Designing a minibinder against a C-type lectin domain-containing protein

The target was a C-type lectin domain-containing protein from Characiphysae.

Target sequence, possibly a single domain: SPFNFNSYSTYNKKKNTEPYILVEEKKSWHDAQRHCRLHHRDLTSVRNKSERKQIEHAVKILHFSRLWIGLFNESWEWSDKSNASFRYWESSQPDNQENNENCATVHTVDQGYWHDENCKKTHPFICHEGEFYSI

Starting binder: SDEDDEGLSPEERLARLQQKAEESAKDFEAIVAELAEEIKNASSAEEVAKIIRALDFATQIFLQKQQYLLSEMAN

Here is the predicted structure of the unmutated complex.
Amino acid sequence: SPFNFNSYSTYNKKKNTEPYILVEEKKSWHDAQRHCRLHHRDLTSVRNKSERKQIEHAVKILHFSRLWIGLFNESWEWSDKSNASFRYWESSQPDNQENNENCATVHTVDQGYWHDENCKKTHPFICHEGEFYSI
Amino acid sequence: SDEDDEGLSPEERLARLQQKAEESAKDFEAIVAELAEEIKNASSAEEVAKIIRALDFATQIFLQKQQYLLSEMAN
């Protein structure tokens, strides 16, 4: 891959901030994870209120109804293995039904609150970016 | 093309794309205004840096959307 001279990416990496990459193509949660791991680093974690607000801004600009984030599984762990305990579930979410709703979306109608969702449904998603690609 | 293009003339499709670009720009302008207000209220350089990173991300998303829409207008 060509070397990326975008100062935005370089600035964010040096400040311990990972740039987010929105992928508008709708994929199931697991296909989205695979895409992010292949082309970037992983589906994004949301570690604090500041990161949550950045995601909320993205959903407002794009007018999508739902976006996958990296929270999944019965234990509600992050795909990227982040230890962050920050959560932003909407009231009464997650349902904690063990029948196919073990992946999380950011829901635009609710100001970016999170909902559990069937992992096989397809949505756009947010990866977080890794290192620069080498030439 | 996406679902909004069903049955549209080329002129109607162009107008629809222009409308989507304007809607996205209005949302982006509102976010910039919000972040500018947050900078006024920030109490440390670290808070300002976080707000700038939020602005950088919103700008990236906005430009991505505008570039996509512009590409669709050229087709």

All structures and binding outcomes described here were computed, not measured.

The first variant carried D27S, in helix 1 of the binder, where Asp27 lay against target Lys60 and hydrogen-bonded to target His63. It ranked better and became the current lead. Ser27 kept the histidine bond and added one to the backbone of target Lys60, suggesting that a small hydroxyl group fitted well beside the target's main chain.

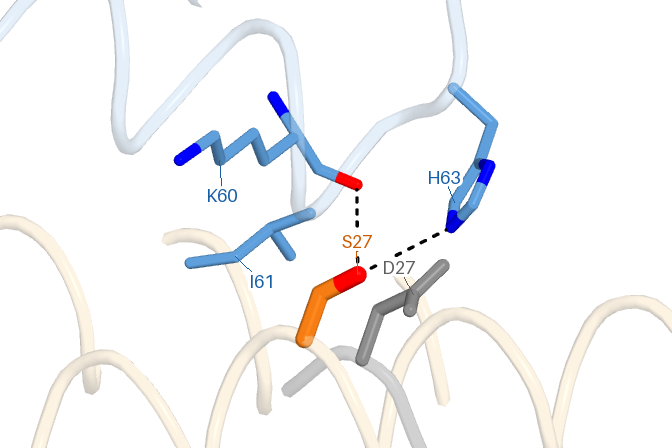
D27S beside target Lys60, Ile61 and His63, with the old side chain gray, the new one orange and target residues blue. In every panel, a dashed line is a polar contact in that particular model; the text follows the consensus of the predictions, so the two can differ.

In helix 2, I52L replaced an isoleucine that had no lasting contact with the target. Predicted binding was essentially unchanged, and the edit was not kept. Leucine made no lasting contact either, which probably explained the result.

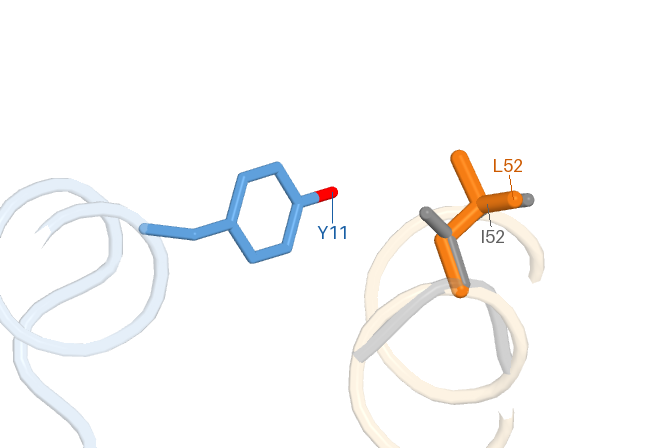
I52L near target Tyr11, with the old binder laid onto the new pose.

Next came E22A, E23K and K65Y. Binder Glu22 had no steady partner, Glu23 met target His63 through contact and a backbone hydrogen bond, and Lys65 touched target Leu62. This variant was predicted to bind more tightly, and all three edits were carried forward. The pose shifted, and Tyr65 reached target Phe3 as well as Leu62, while the other two positions gained no contacts. An aromatic ring plausibly suited those hydrophobic neighbors, though its contribution was not isolated.

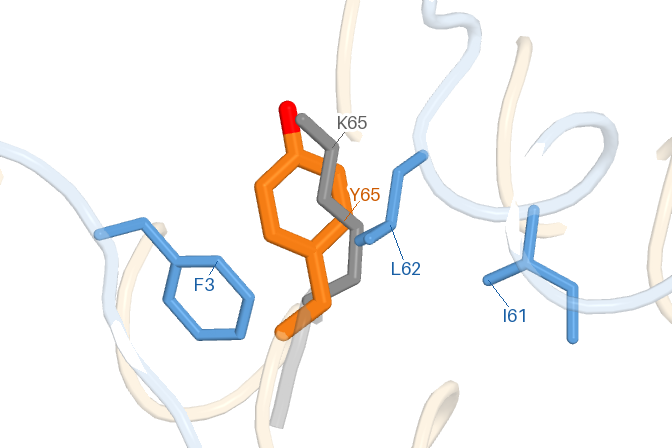
K65Y with target Phe3, Ile61 and Leu62.

A42S, I51V, A54Q and F62M were tried together. Binder Ala42, in a loop, and Ile51 had no regular partners, while Ala54 grazed target His57 and Phe62 rested on target Ile61. Predicted binding improved, making this the current lead. Binder Gln54 hydrogen-bonded to the side chain and backbone of target Ser50 and lay against target Lys53. Met62 only brushed target Ile61, which binder Ser24 now touched. The glutamine's longer, polar reach seemed the likeliest benefit, but four edits shared the result.

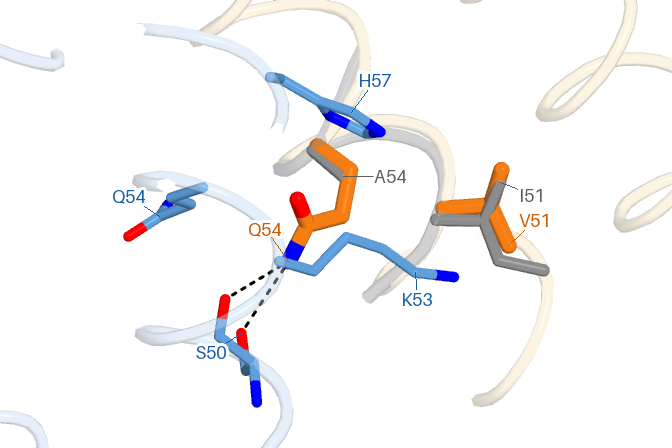
A54Q and I51V with target Ser50, Lys53, Gln54 and His57.

R53F changed a helix 2 arginine that had no stable target contact in the current lead. The variant ranked about the same and was set aside. Phe53 did settle against target Tyr11 and Gln54, so added contact alone was evidently not enough.

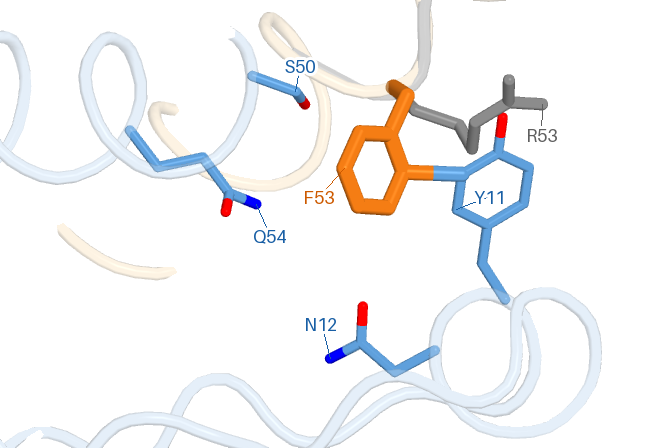
R53F with target Tyr11, Asn12, Ser50 and Gln54.

Another variant combined S24T, I31L, Q64F and Y68K. Binder Ser24 hydrogen-bonded to the backbone of target Ile61, and Ile31 touched target His57 and Ile61. Binder Gln64 and Tyr68 lay along the target's N-terminal segment, bonding to its backbone at Asn6 and Ser1, respectively. The combination ranked far worse. No reliable pose emerged, so the contacts could not explain why.

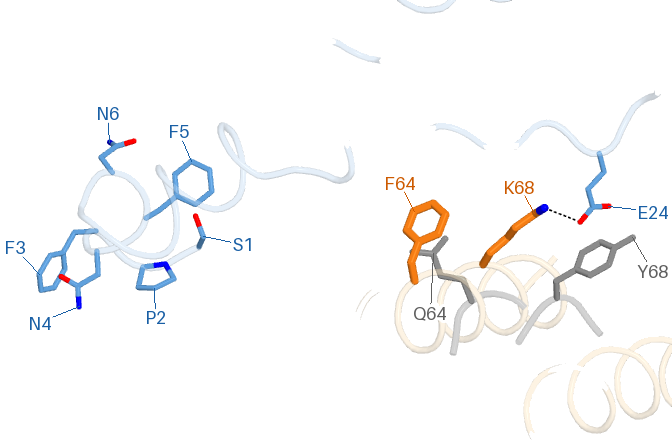
Q64F and Y68K with target Ser1 through Asn6 and Glu24.

Q54M, F57L, Q64H and Y65W all fell in helix 2. Binder Gln54 bonded to target Ser50, and Phe57 sat among target Phe5, Ser7, Tyr20 and Gln54. Binder Gln64 and Tyr65 both touched target Phe3. These edits were predicted to weaken binding greatly. Met54 lacked the Ser50 bonds, Leu57 retained only target Gln54, and His64 only target Phe3, while Trp65 kept the tyrosine's partners. Binder Gln60 and Tyr68 also lost contacts, suggesting a loosening along the helix.

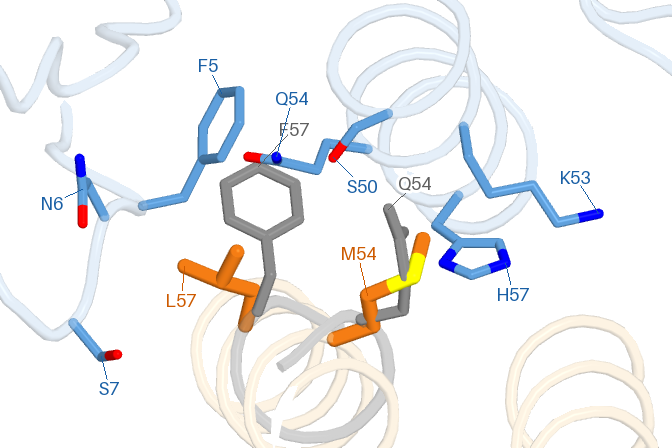
F57L and Q54M with target residues including Phe5, Ser7, Ser50 and Lys53.

The next edits were K23M, E34R, F57Y and Y65F. Binder Lys23 met target His63, and Glu34 formed a salt bridge with target Lys53 and a hydrogen bond with target His57. The two binder rings covered target residues including Phe5 and Phe3. Predicted binding was sharply reduced. Met23 kept its contacts, but in the shifted pose Arg34 approached target Lys60, Tyr57 lost target Phe5, and Phe65 lost target Phe3. Repulsion between positive charges and poorer aromatic packing may both have contributed.

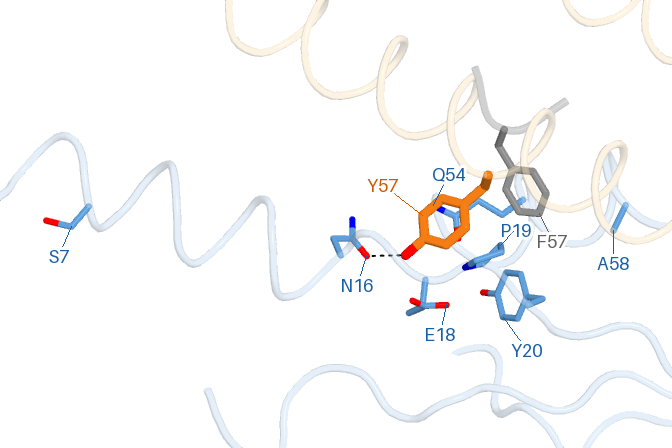
F57Y with target residues including Pro19, Tyr20 and Gln54.

S24W was tested alone, at the helix 1 serine that touched target Ile61 and bonded to its backbone. It ranked far worse than the current lead. The variant had no dependable pose, but a bulky indole would plausibly struggle to fit where serine approached the main chain so closely.

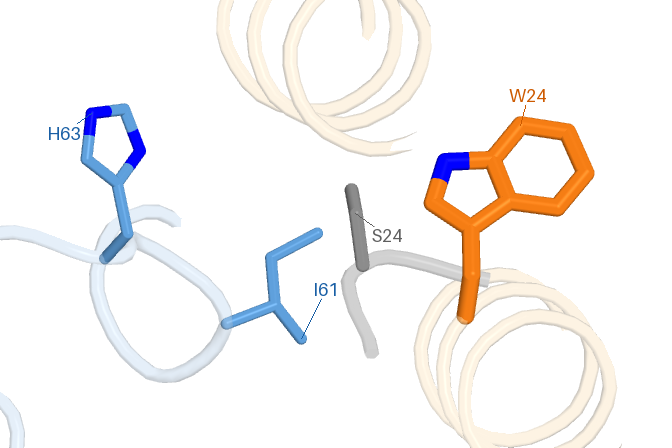
S24W with target Ile61 and His63.

A30K, A45P, Q54R and F57L followed. Neither binder alanine had a steady partner, whereas Gln54 bonded to target Ser50 and Phe57 touched target Phe5 and Tyr20. The variant was predicted to bind far more weakly. It could not be placed with confidence, leaving the cause open. Arginine near target Lys53, a missing ring and a proline in helix 2 were all candidates.

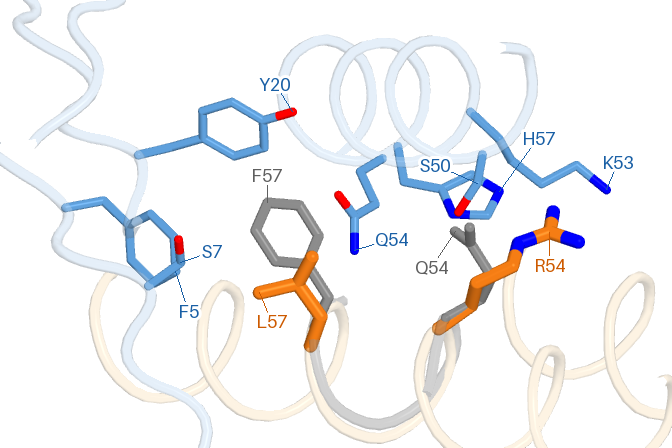
F57L and Q54R laid onto the earlier design's pose, with target residues including Phe5, Tyr20, Ser50 and Lys53.

S24E, S27T and R53H replaced the binder serines bonded to the backbone of target Ile61 and Lys60, along with the unengaged Arg53. This variant ranked worse. Glu24 bonded to target His63, Thr27 leaned on target Lys60 and Ile61, and His53 bonded to target Gln54. The new contacts apparently did not repay the loss of both serines' backbone bonds and of the bond between binder Lys23 and target His63.

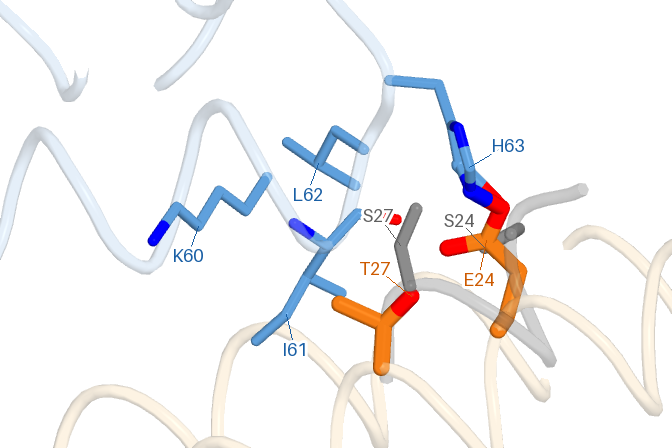
S24E and S27T with target Lys60, Ile61, Leu62 and His63.

A58M lengthened a helix 2 alanine that only skimmed target His57 and Ile61. The edit was predicted to weaken binding substantially. Met58 pressed against target Ile61, but binder Ser24 and Gln54 each lost a bond to the target's backbone, and Leu35 left target His57. The larger side chain may have acted as a wedge between the proteins.

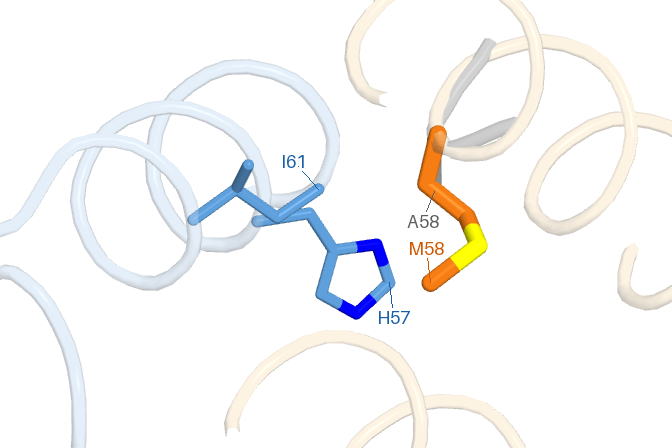
A58M with target His57 and Ile61.

Then came D56Q, F57L, A58N and Y68V. Binder Asp56 brushed target Ser9, Phe57 touched target Phe5 and Tyr20, Ala58 skimmed target His57 and Ile61, and Tyr68 covered target Ser1 through Phe3. The variant ranked far worse. In a shifted pose, Gln56 met target Phe5, Leu57 target Pro19, and Val68 target Glu24. Asn58 bonded to target His57, but binder Gln54 lost its bonds to target Ser50. Removing two rings while enlarging position 58 probably unseated the helix.

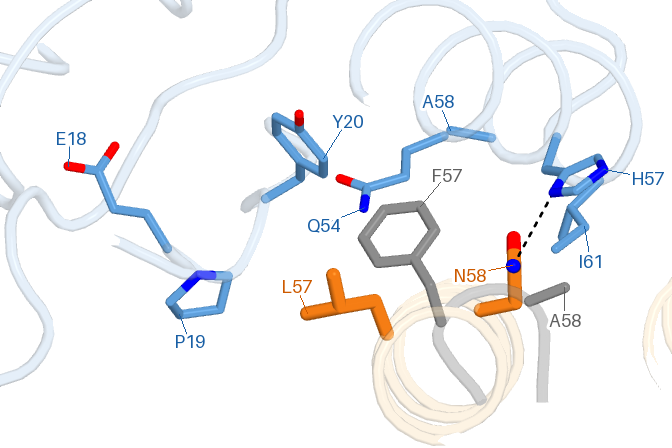
F57L and A58N with target residues including Pro19, Tyr20, His57 and Ile61.

Q54A restored the starting alanine in place of the binder glutamine that engaged target Ser50 and Lys53. Predicted binding was greatly reduced. Ala54 scarcely reached target Gln54, and the pose shifted. Binder Glu38 lost its salt bridge to target Lys53, and Phe57 and Gln60 left target Phe5, although other contacts formed. This edit isolated the glutamine's value in the current lead, where its hydrogen bonds likely held the wider interface in register.

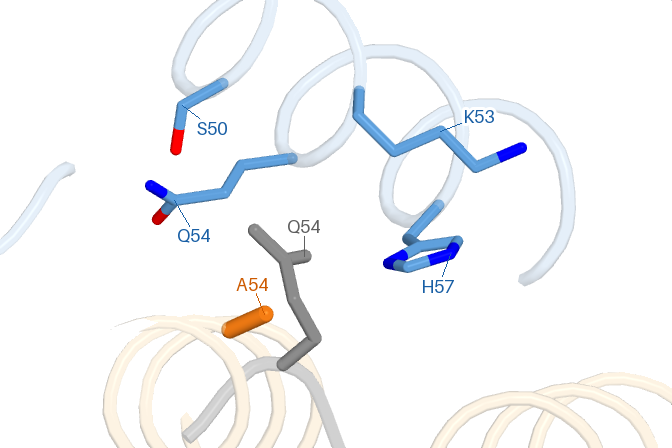
Q54A with target Ser50, Lys53, Gln54 and His57.

F28Y, I31T, E34I and Y68T spanned both helices. Binder Phe28 grazed target Ile61, Ile31 rested on target His57 and Ile61, Glu34 paired with target Lys53, and Tyr68 covered the target's N-terminus. Much weaker binding was predicted. With no trustworthy pose, the loss of hydrophobic surface and of a salt bridge remained only a possible explanation.

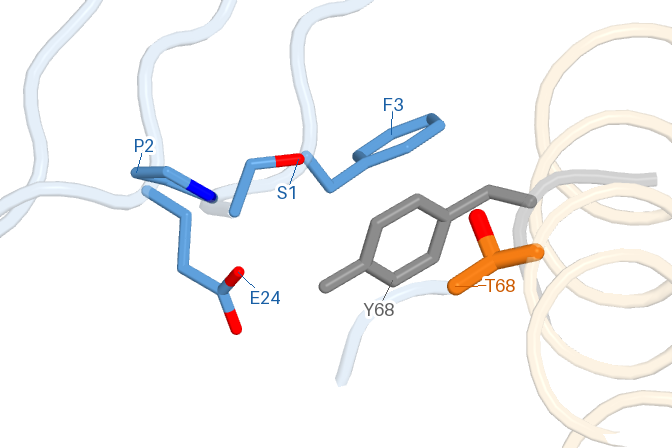
Y68T laid onto the earlier design's pose, with target Ser1, Pro2, Phe3 and Glu24.

Another variant carried E34R, L35F, E38D and I61M. Both binder glutamates paired with target Lys53, Leu35 touched target His57, and binder Ile61 nestled among target Phe5, Ala58, Ile61 and Leu62. It ranked far worse. The binder adopted a different pose, with Arg34 paired to target Glu18, Phe35 just reaching that residue and Asp38 unpartnered. Met61 lay on target Tyr20, Gln54, Ile55 and Ala58. Disrupting the charge pairing at target Lys53 may have encouraged the move.

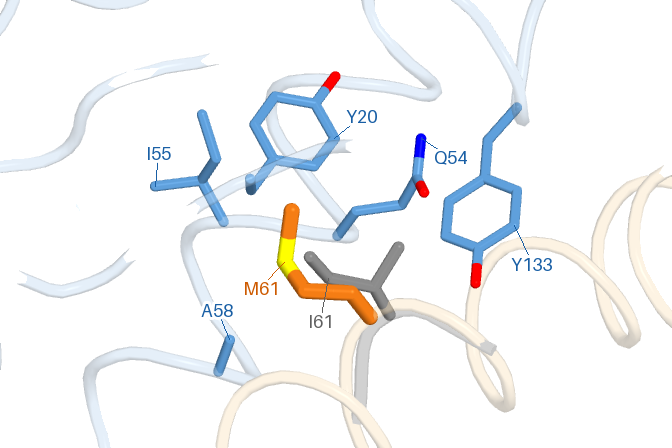
I61M with target Tyr20, Gln54, Ile55, Ala58 and Tyr133, with the old binder laid onto the new pose.

S27T, F28Y, F57W and Q60K came together. Binder Ser27 bonded to target Lys60 and His63, Phe28 brushed target Ile61, and Phe57 and Gln60 shared target Phe5. The set was predicted to weaken binding markedly. Tyr28 changed little, but Thr27 traded hydrogen bonds for packing, and neither Trp57 nor binder Lys60 held target Phe5. The shifted pose also broke the bonds to target Ser50, so several losses probably added up.

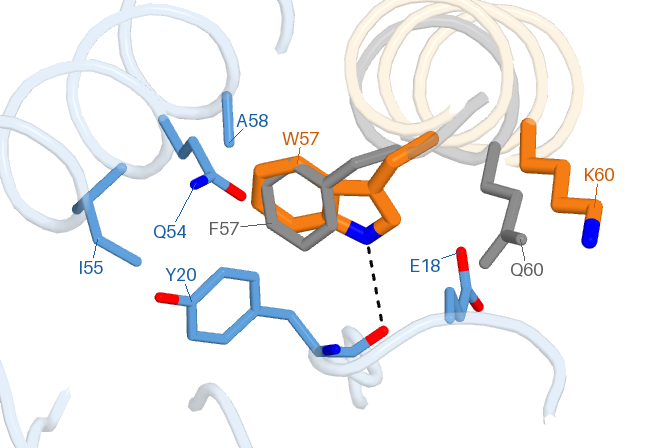
F57W and Q60K with target Glu18, Tyr20, Gln54, Ile55 and Ala58, with the old binder laid onto the new pose.

S27T was also combined with E34I and D56N. Binder Ser27 bonded to target Lys60 and His63, Glu34 engaged target Lys53 and His57, and Asp56 lightly touched target Ser9. This variant ranked far worse. The pose shifted, Thr27 again packed without hydrogen bonding, and neither Ile34 nor Asn56 found a steady partner. Losing polar anchors along helix 1 was the likely cause.

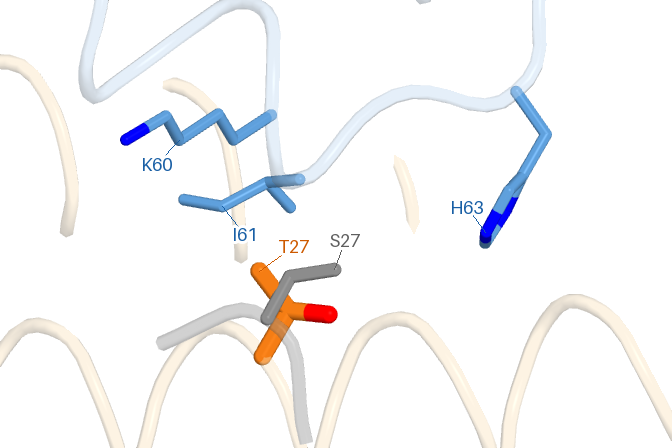
S27T with target Lys60, Ile61 and His63.

The best design overall was therefore the fourth variant, carrying E22A, E23K, D27S, A42S, I51V, A54Q, F62M and K65Y. It ranked far better than the start, and its interface was predicted with confidence.

Final binder: SDEDDEGLSPEERLARLQQKAAKSAKSFEAIVAELAEEIKNSSSAEEVAKVIRQLDFATQIMLQYQQYLLSEMAN

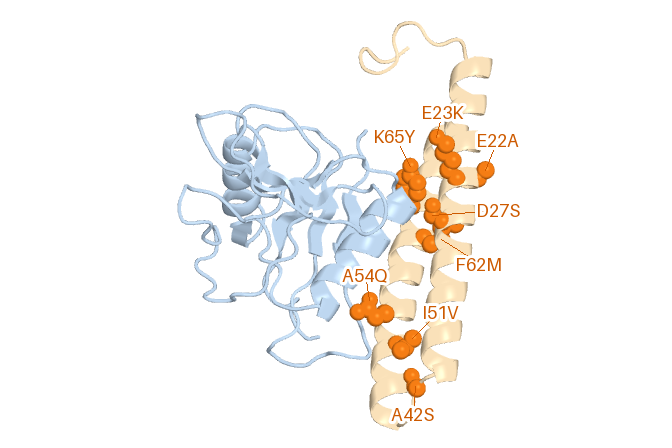
The final complex, with the target pale blue, the binder pale orange and side chains that differ from the start as orange spheres.

On binder helix 1, the predictions favored small serines at positions 24 and 27, bonded to the target's backbone. The best design also kept hydrophobic Ile31 and Leu35 against target His57, and acidic Glu34 and Glu38 facing target Lys53. On helix 2, the predictions favored glutamine at 54 to bond with target Ser50, and a small alanine at 58. Binder Ile61, the rings of Phe57, Tyr65 and Tyr68, and Gln60 and Gln64 together covered the target's N-terminal segment and nearby hydrophobic surface.

Single edits supported the choices at binder positions 24, 27, 54 and 58, while the rest relied on modelled contacts and combined edits. The predictions argued against bulk at 24 or 58 and against shortening 54 to alanine. Less directly, they disfavored threonine at 27, removing the negative charge at 34, and replacing Phe57 or Tyr68.